# Tuning an antibody against a Pseudoalteromonas DP-EP protein

The starting design is an antibody Fv that closes around residues Pro108, Thr109 and Ile110 of its target, a DP-EP family protein from an unclassified Pseudoalteromonas.

Target: MTTVDNNQLIKFSVNVTINENDEAVFKYTENGHEVSGGGEVTVPNTHGVYTLDEETLKRGFYFVGAELSGPIVEDFSFKIINGGQSIVVVDSNKNAGDLCLQFIVAIPTIQKYISADPQVRNEPR

Starting design: VH: EVQLQQSGPELVKPGASVKMSCKASGYTSTVGIIHWNKQSHGKSLEWIGYIVSSIGRTGYNHKFKGKATLTVDKSSSTAYMDVRTLTSEDSAVYYCGRPYGIDGFYWGQGTTLTVSS VL: DVLMTQTPLSLPVSLGDQASISCRSSQTLLFDKGNYLLEWYLQKPGQSPKLLIYKASNRASGVPDRFSGSGSGTDFTLKISRVEAEDLGVYYCFQRVQLPTTFGGGTKLEIK

The two are predicted to dock like this:
């Protein structure tokens, strides 16, 4: 078997709302179903594409970055695309372990907000 | 608490360009948003645009696109605005401002630009 | 663009008078959950705007309690219960619900 295409692509739709405590609440959808936005990764060079949904874009949000924490940070990189409407996260999946991936979004007239999630676990094979 | 210190007044001739600055103190550069506004004598403030300091993303009022250019130096926490091809209509006080959540803006003290022959 | 209409444009008063300034927006300033992103500023000659009221009704730190803001939707009011000399200047309402952010045309509070 040839090395399977290592560019597994997972697409998420992201909804961001602001709660009563001025905190951002992130919800992730894959194929119309609410999901965690993360999970277990077993494929090398997995690409997660997170795209703000129309409702979130109308609220004025856009991605400005991400913060990565945990023992496997070096497996991850990201790039903002489509003028901040999407962020692409690339996970090499070279090292086993856990990562907290926190997205940073902004509304220009208000401030930046940071997500509490998702969590990603790498299980290289 | 954020404080915004703007560069001093400018007296320039028509046709020239000017670059003014807005320096933040007490502010980290991971993500910051600086807005610019123009206030002509006797009028209210008019929005020019914004810049996100961490990534250099800008948004402009279409009325000022091509007239004003926003940049940032992340290492010094300083935002800049270049205003080109100056005419007397560009004479104004220019303010930088930074949003503070839904609770308001912090405003700089203003930079007075006088365009006179 | 959100149009912001202030009335009156000029408000002559005697010291000690009550003053009332109206601001009307061309569309709702509701951001979320009852938060209206409507601010009131006072600008004195040669100075930057000073925040008085945020979220339509909240006084900024250090602002005397003779200032009060009210309203919702598209109609907002700033009141000064007893005008003092330090209150003279130009008052602006300001929306930042959407870009471009916009100010009202101003209300000059001045001595009769």
């Amino acid at each position: 078997m040839t090395t399977v295409d290592n560019n597994q692509l997972i697409k998420f739709s992201v909804n961001v709302t602001i709660n009563e405590n001025d905190e951002a609440v992130f919800k992730y959808t894959e194929n119309g179903h609410e999901v965690s936005g993360g999970g277990e990764v077993t494929v090398p060079n997995t690409h997660g594409v997170y795209t703000l949904d129309e409702e979130t874009l109308k609220r004025g949000f856009y991605f400005v970055g991400a913060e990565l924490s945990g023992p496997i940070v070096e497996d991850f990189s990201f790039k903002i695309i489509n003028g901040g409407q999407s962020i692409v996260v690339v996970d090499s999946n070279k090292n086993a372990g856990d990562l907290c991936l926190q997205f940073i979004v902004a509304i220009p007239t208000i401030q930046k907000y940071i997500s509490a999630d998702p969590q990603v676990r790498n299980e290289p094979r | 608490e954020v404080q915004l210190q703007q560069s001093g007044p400018e007296l320039v001739k028509p046709g020239a360009s000017v670059k003014m600055s807005c320096k933040a103190s007490g502010y980290t550069s991971t993500v910051g948003i600086i807005h610019w506004n123009k206030q002509s004598h006797g009028k209210s403030l008019e929005w020019i645009g914004y810049i996100v300091s961490s990534i250099g993303r800008t948004g402009y009022n279409h009325k000022f696109k091509g007239k004003a250019t926003l940049t940032v130096d992340k290492s010094s926490s300083t935002a800049y605005m270049d205003v080109r091809t100056l005419t007397s209509e560009d004479s104004a006080v220019y303010y930088c401002g930074r949003p503070y959540g839904i609770d308001g803006f912090y405003w700089g003290q203003g930079t007075t630009l006088t365009v006179s022959s | 663009d959100v149009l912001m209409t202030q009335t009156p444009l000029s408000l002559p008063v005697s010291l000690g008078d009550q003053a009332s300034i109206s601001c009307r927006s061309s569309q709702t300033l509701l951001f979320d959950k009852g938060n209206y992103l409507l601010e009131w500023y006072l600008q004195k000659p040669g100075q930057s705007p000073k925040l008085l009221i945020y979220k339509a009704s909240n006084r900024a730190s250090g602002v005397p309690d003779r200032f009060s803001g009210s309203g919702s939707g598209t109609d907002f009011t700033l009141k000064i219960s007893r005008v003092e000399a330090e209150d003279l200047g130009v008052y602006y309402c300001f929306q930042r619900v959407q870009l471009p952010t916009t100010f009202g045309g101003g209300t000059k509070l001045e001595i009769k």

Antibody residues are marked HC (heavy chain) or LC (light chain) and numbered sequentially along each chain; unmarked residues belong to the target. HC His35 hydrogen-bonds to the backbone of Pro108, LC Arg96 to that of Thr109, and HC Gly101 to that of Ile110. On one flank, CDR-H2 meets Tyr62 and Val64. On the other, CDR-L1 reaches Ile18.

All structures and outcomes here are model predictions, untested by experiment. Each variant is compared with the working design, the best one so far.

## HC Ser54 to Ala and HC Gly101 to Val

How would affinity compare with these two substitutions? It is predicted to be lower, and the model cannot place the antibody reliably. HC Ser54 only grazes Val64, while HC Gly101 in CDR-H3 bonds backbone to backbone with Ile110. A branched valine may disturb that close approach, though neither substitution is tested alone.

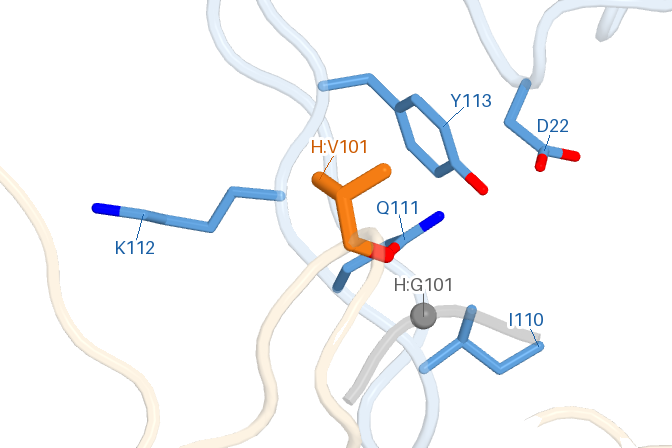
HC Gly101 to Val near Ile110, Gln111 and Lys112, with the old side chain gray, the new one orange and target residues blue. Only one of the repeated predictions is pictured each time, with dashes for its possible hydrogen bonds; only those that persist from model to model count as bonds in the text.

## LC Arg96 to Tyr

Does tyrosine here improve binding? No, predicted binding declines. The arginine in CDR-L3 lies against Thr109 and hydrogen-bonds to it through both backbone and side chain. The variant has no dependable pose, but a rigid ring seems unlikely to reproduce the flexible arginine's bond.

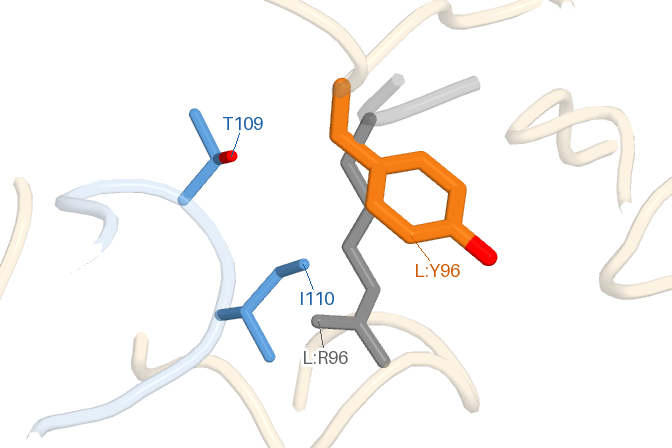
LC Arg96 to Tyr beside Thr109 and Ile110.

## HC Ser54 to Ala and LC Arg96 to Leu

What is the likely effect of this pair? A predicted loss in binding, again with an uncertain pose. Leucine's side chain cannot donate a hydrogen bond to Thr109, which is a plausible cause, but the alanine in CDR-H2 may contribute.

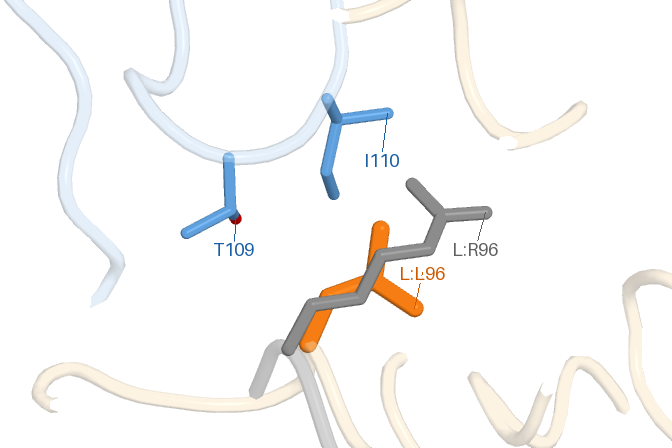
LC Arg96 to Leu, shown with Thr109 and Ile110.

## LC Asp32 to Met and LC Lys33 to Glu

Imagine both of these in CDR-L1: where would affinity land? It is predicted to stay roughly unchanged. The aspartate only brushes Ile18, whereas methionine spreads across Thr17, Ile18, Arg59 and Phe61. LC residue 33 trades a faint contact with Glu20 for one with Ile18. The broader contact brings no net gain, perhaps because the substitutions offset each other.

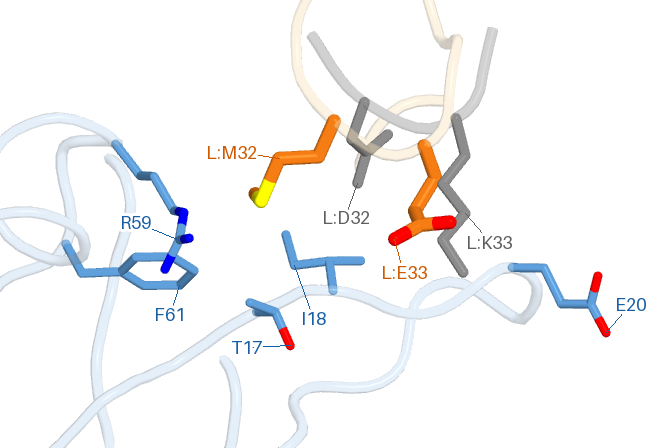
LC Asp32 to Met and LC Lys33 to Glu among Thr17, Ile18, Glu20, Arg59 and Phe61.

## HC Val52 to Trp

Does tryptophan bind better than valine here? No, the prediction is for weaker binding. The valine in CDR-H2 rests against Tyr62, and with tryptophan no convincing arrangement emerges. The large ring system may not fit.

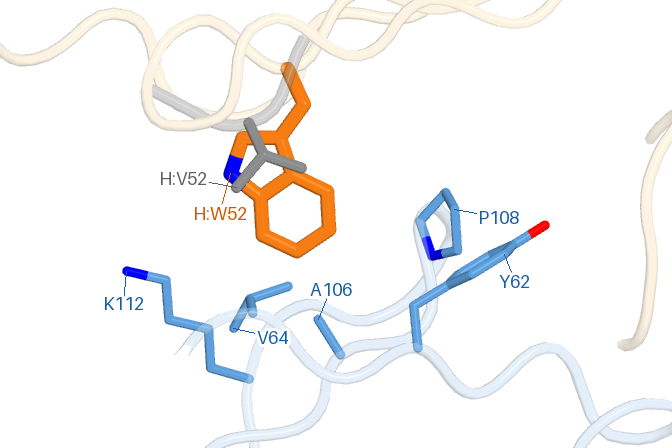
HC Val52 to Trp near Tyr62, Val64 and Pro108.

## LC Leu99 to Val

What does shortening this CDR-L3 side chain do? It likely makes no real change to predicted binding. Leucine touches Pro108 and Thr109, while valine just reaches Thr109. That extra packing appears to matter little.

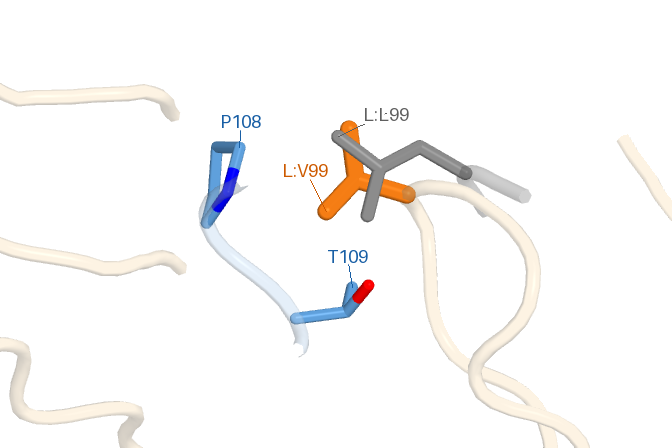
LC Leu99 to Val next to Pro108 and Thr109.

## HC Val52 to Asp

How would a version with aspartate here compare? Its predicted affinity is higher. Valine's nonpolar contact with Tyr62 becomes a hydrogen bond, a natural pairing for a carboxylate and a tyrosine hydroxyl. HC Ile55 now meets Tyr62 too, and HC Ile102 reaches Asp22, while HC Ile33 leaves Gln111. The new bond probably drives the gain, and this variant becomes the working design.

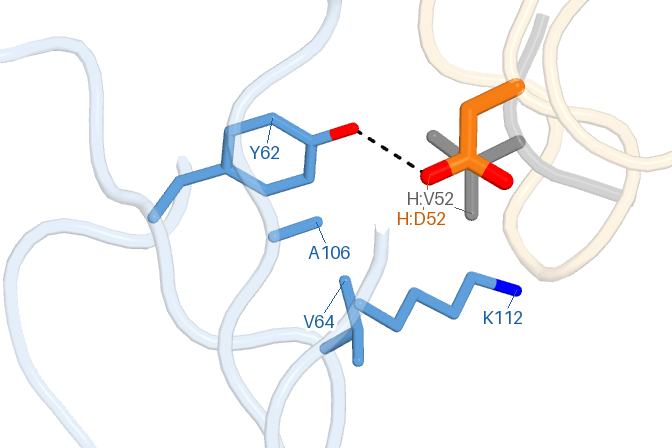
HC Val52 to Asp with Tyr62, Val64, Ala106 and Lys112.

## HC Asp52 to Leu and HC Pro99 to Phe

Does this pair improve on the working design? No, predicted binding falls sharply, and the pose becomes unreliable. Leucine cannot keep the hydrogen bond to Tyr62, and phenylalanine adds bulk where the compact proline of CDR-H3 sits against Thr109 and Ile110. Either could hurt.

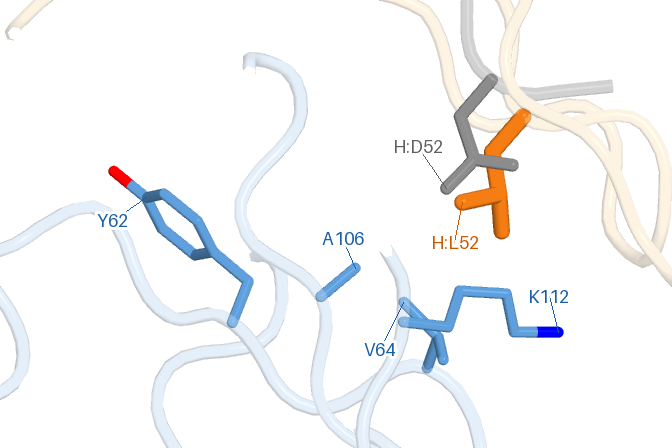
HC Asp52 to Leu near Tyr62 and Val64.

## HC Gly56 to Asn and LC Thr101 to Ile

What is the likely result of these two? A predicted gain in binding. In CDR-L3, isoleucine settles against Thr109, which the threonine hardly reaches. HC residue 56 makes no lasting target contact in either form. LC Asp32 loses a hydrogen bond to the Ile18 backbone, and LC Leu99 loses touch with Pro108. Closer packing around Thr109 may explain the gain, but asparagine could also reshape CDR-H2. Both substitutions are carried forward.

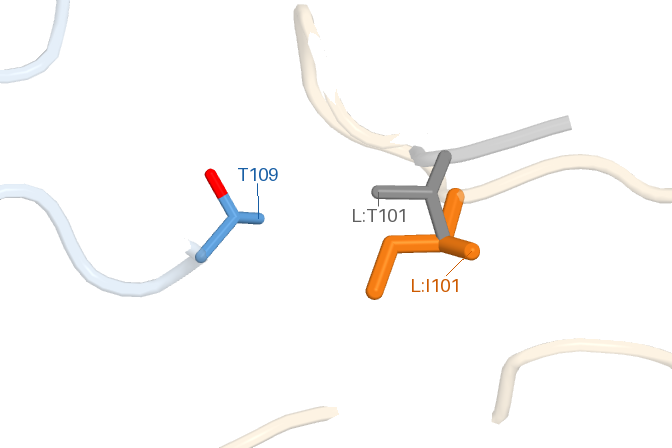
LC Thr101 to Ile beside Thr109.

## LC Asp32 to Ser

With serine here, how would affinity compare? It is predicted to be higher. The aspartate skims Ile18 and Asn19, while serine sits snugly against Ile18. Shedding a negative charge beside that hydrophobic residue, and near the acidic Glu20, may help. Serine joins the working design.

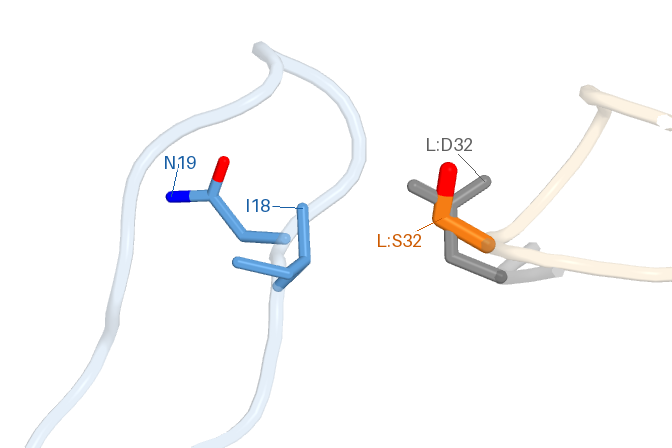
LC Asp32 to Ser with Ile18 and Asn19.

## HC Tyr50 to Trp

Does a larger ring in CDR-H2 improve binding? No, modelled binding declines. Tryptophan keeps the tyrosine's contact with Pro108 and adds one with Tyr62, so the contacts alone do not explain the loss.

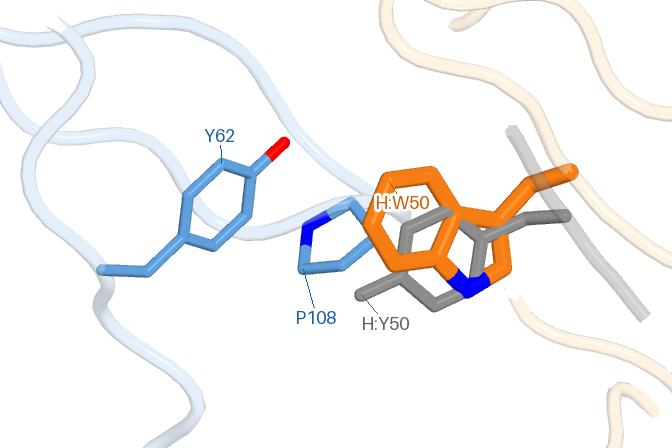
HC Tyr50 to Trp near Tyr62 and Pro108.

## LC Arg96 to Leu

What is the likely effect of this leucine alone? A predicted loss. It still lies against Thr109 and bonds to it through its own backbone, but arginine's side-chain bond to the Thr109 backbone is gone. A new salt bridge between LC Lys55 and Asp22 does not compensate. Together with the tyrosine result, this suggests that arginine's hydrogen bond matters.

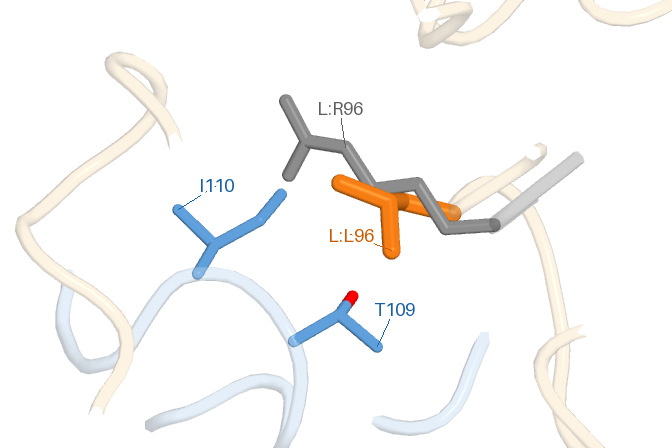
LC Arg96 to Leu against Thr109 and Ile110.

## LC Leu37 to Phe

Suppose this CDR-L1 leucine becomes aromatic: how does affinity fare? It is predicted to be lower. Both side chains contact Ile110, but the variant loses a salt bridge that the working design makes between LC Lys33 and Glu20. The bulkier ring may nudge the loop aside.

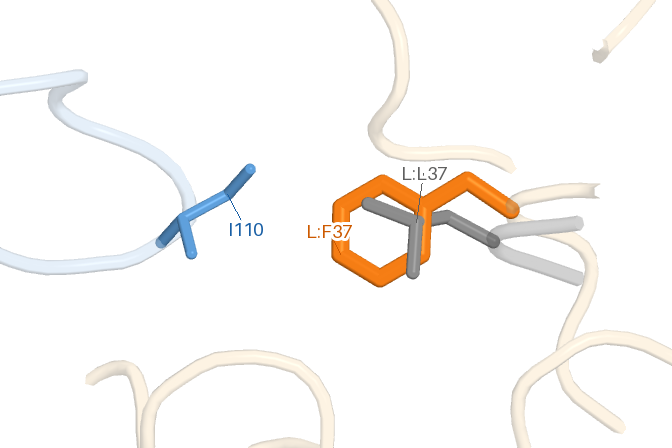
LC Leu37 to Phe next to Ile110.

## LC Lys33 to Arg

Is binding better with arginine? No, it is predicted to be on a par. Both side chains lie along Glu20 and form a salt bridge with it, so either positive residue seems to serve. Lysine stays.

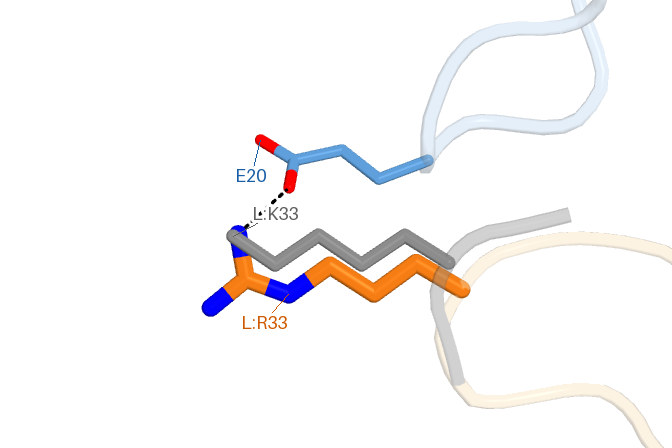
LC Lys33 to Arg beside Glu20.

## HC Pro99 to Trp and LC Ser32 to Phe

What are these two aromatics likely to do? They cause a large predicted loss. Phenylalanine extends from Ile18 to Thr17, Arg59 and Phe61, but tryptophan keeps only Thr109 of the proline's partners. The backbone bond from HC Gly101 to Ile110 disappears, as do the contacts of HC His35 with Thr109 and HC Ile102 with Asp22. This points to tryptophan displacing CDR-H3, although the pair cannot be separated.

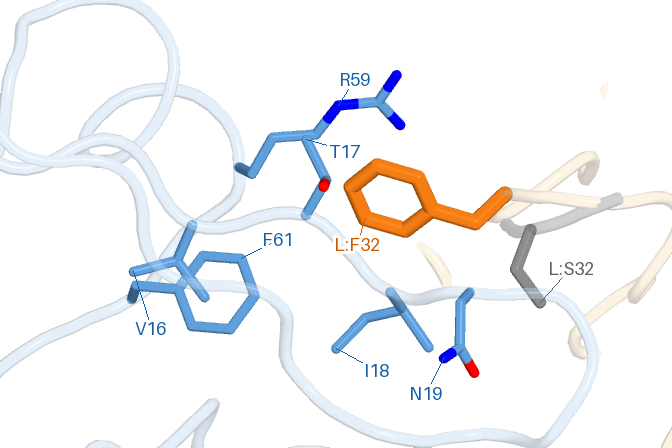
LC Ser32 to Phe among Thr17, Ile18, Arg59 and Phe61.

## HC Asp52 to Leu

How would affinity compare with only this substitution? It is predicted to be lower. Leucine gives up both the hydrogen bond and the packing with Tyr62, and touches Val64 instead. Valine, tryptophan and leucine all trail aspartate, suggesting that this site suits a small hydrogen-bond acceptor.

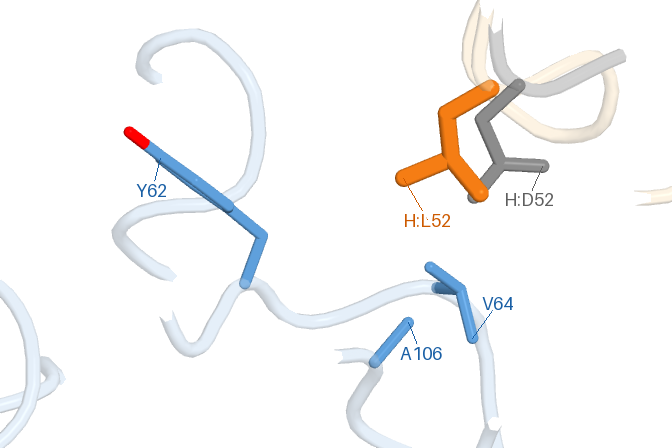
HC Asp52 to Leu with Tyr62, Val64 and Ala106.

## HC Arg57 to Lys and HC Pro99 to Glu

Does this combination improve binding? No, predicted binding drops steeply. Lysine in CDR-H2 keeps arginine's contact with Tyr62 and its bond to the Gly83 backbone, and glutamate still meets Thr109 and Ile110. The contacts leave the drop unexplained. Burying a charge or losing proline's rigidity could be costly, but the lysine may share the blame.

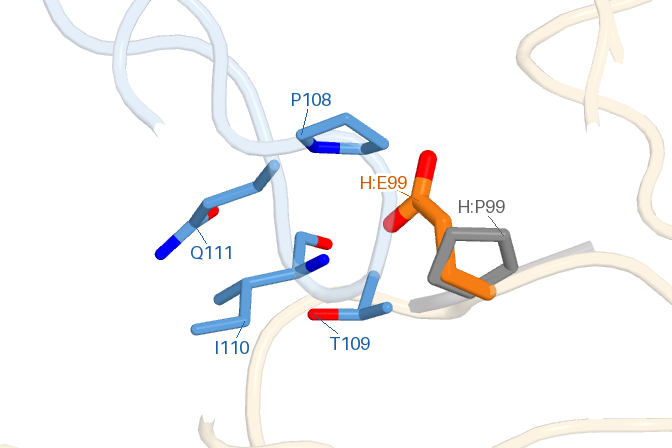
HC Pro99 to Glu near Pro108, Thr109, Ile110 and Gln111.

## What this target wants from a binder

The best design carries HC Val52 to Asp, HC Gly56 to Asn, LC Asp32 to Ser and LC Thr101 to Ile. It is predicted to bind far better than the start, with moderate confidence in the modelled interface.

Final design: VH: EVQLQQSGPELVKPGASVKMSCKASGYTSTVGIIHWNKQSHGKSLEWIGYIDSSINRTGYNHKFKGKATLTVDKSSSTAYMDVRTLTSEDSAVYYCGRPYGIDGFYWGQGTTLTVSS VL: DVLMTQTPLSLPVSLGDQASISCRSSQTLLFSKGNYLLEWYLQKPGQSPKLLIYKASNRASGVPDRFSGSGSGTDFTLKISRVEAEDLGVYYCFQRVQLPITFGGGTKLEIK

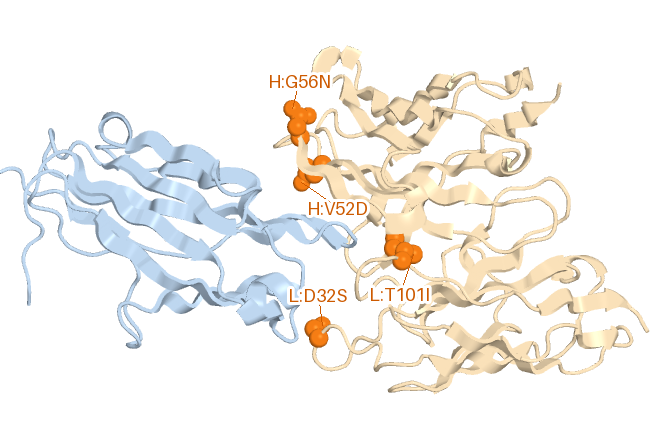
The final complex, with the target pale blue, the binder pale orange and side chains that differ from the start as orange spheres.

The predictions favor a close grip on Pro108, Thr109 and Ile110, keeping the backbone hydrogen bonds from HC His35, LC Arg96 and HC Gly101. Around these they favor moderate bulk: HC Tyr50 on Pro108, LC Leu37 on Ile110, and probably LC Ile101 on Thr109. LC position 99 accepts leucine or valine.

On the flanks, they favor aspartate at HC 52 to bond with Tyr62, a small neutral serine at LC 32 against Ile18, and lysine or arginine at LC 33 opposite Glu20.

They argue against nonpolar residues at HC 52, tyrosine or leucine at LC 96, and larger side chains at HC 50 or LC 37. HC Pro99 looks best left alone, since every variant replacing it fares far worse in the model, though always alongside another substitution.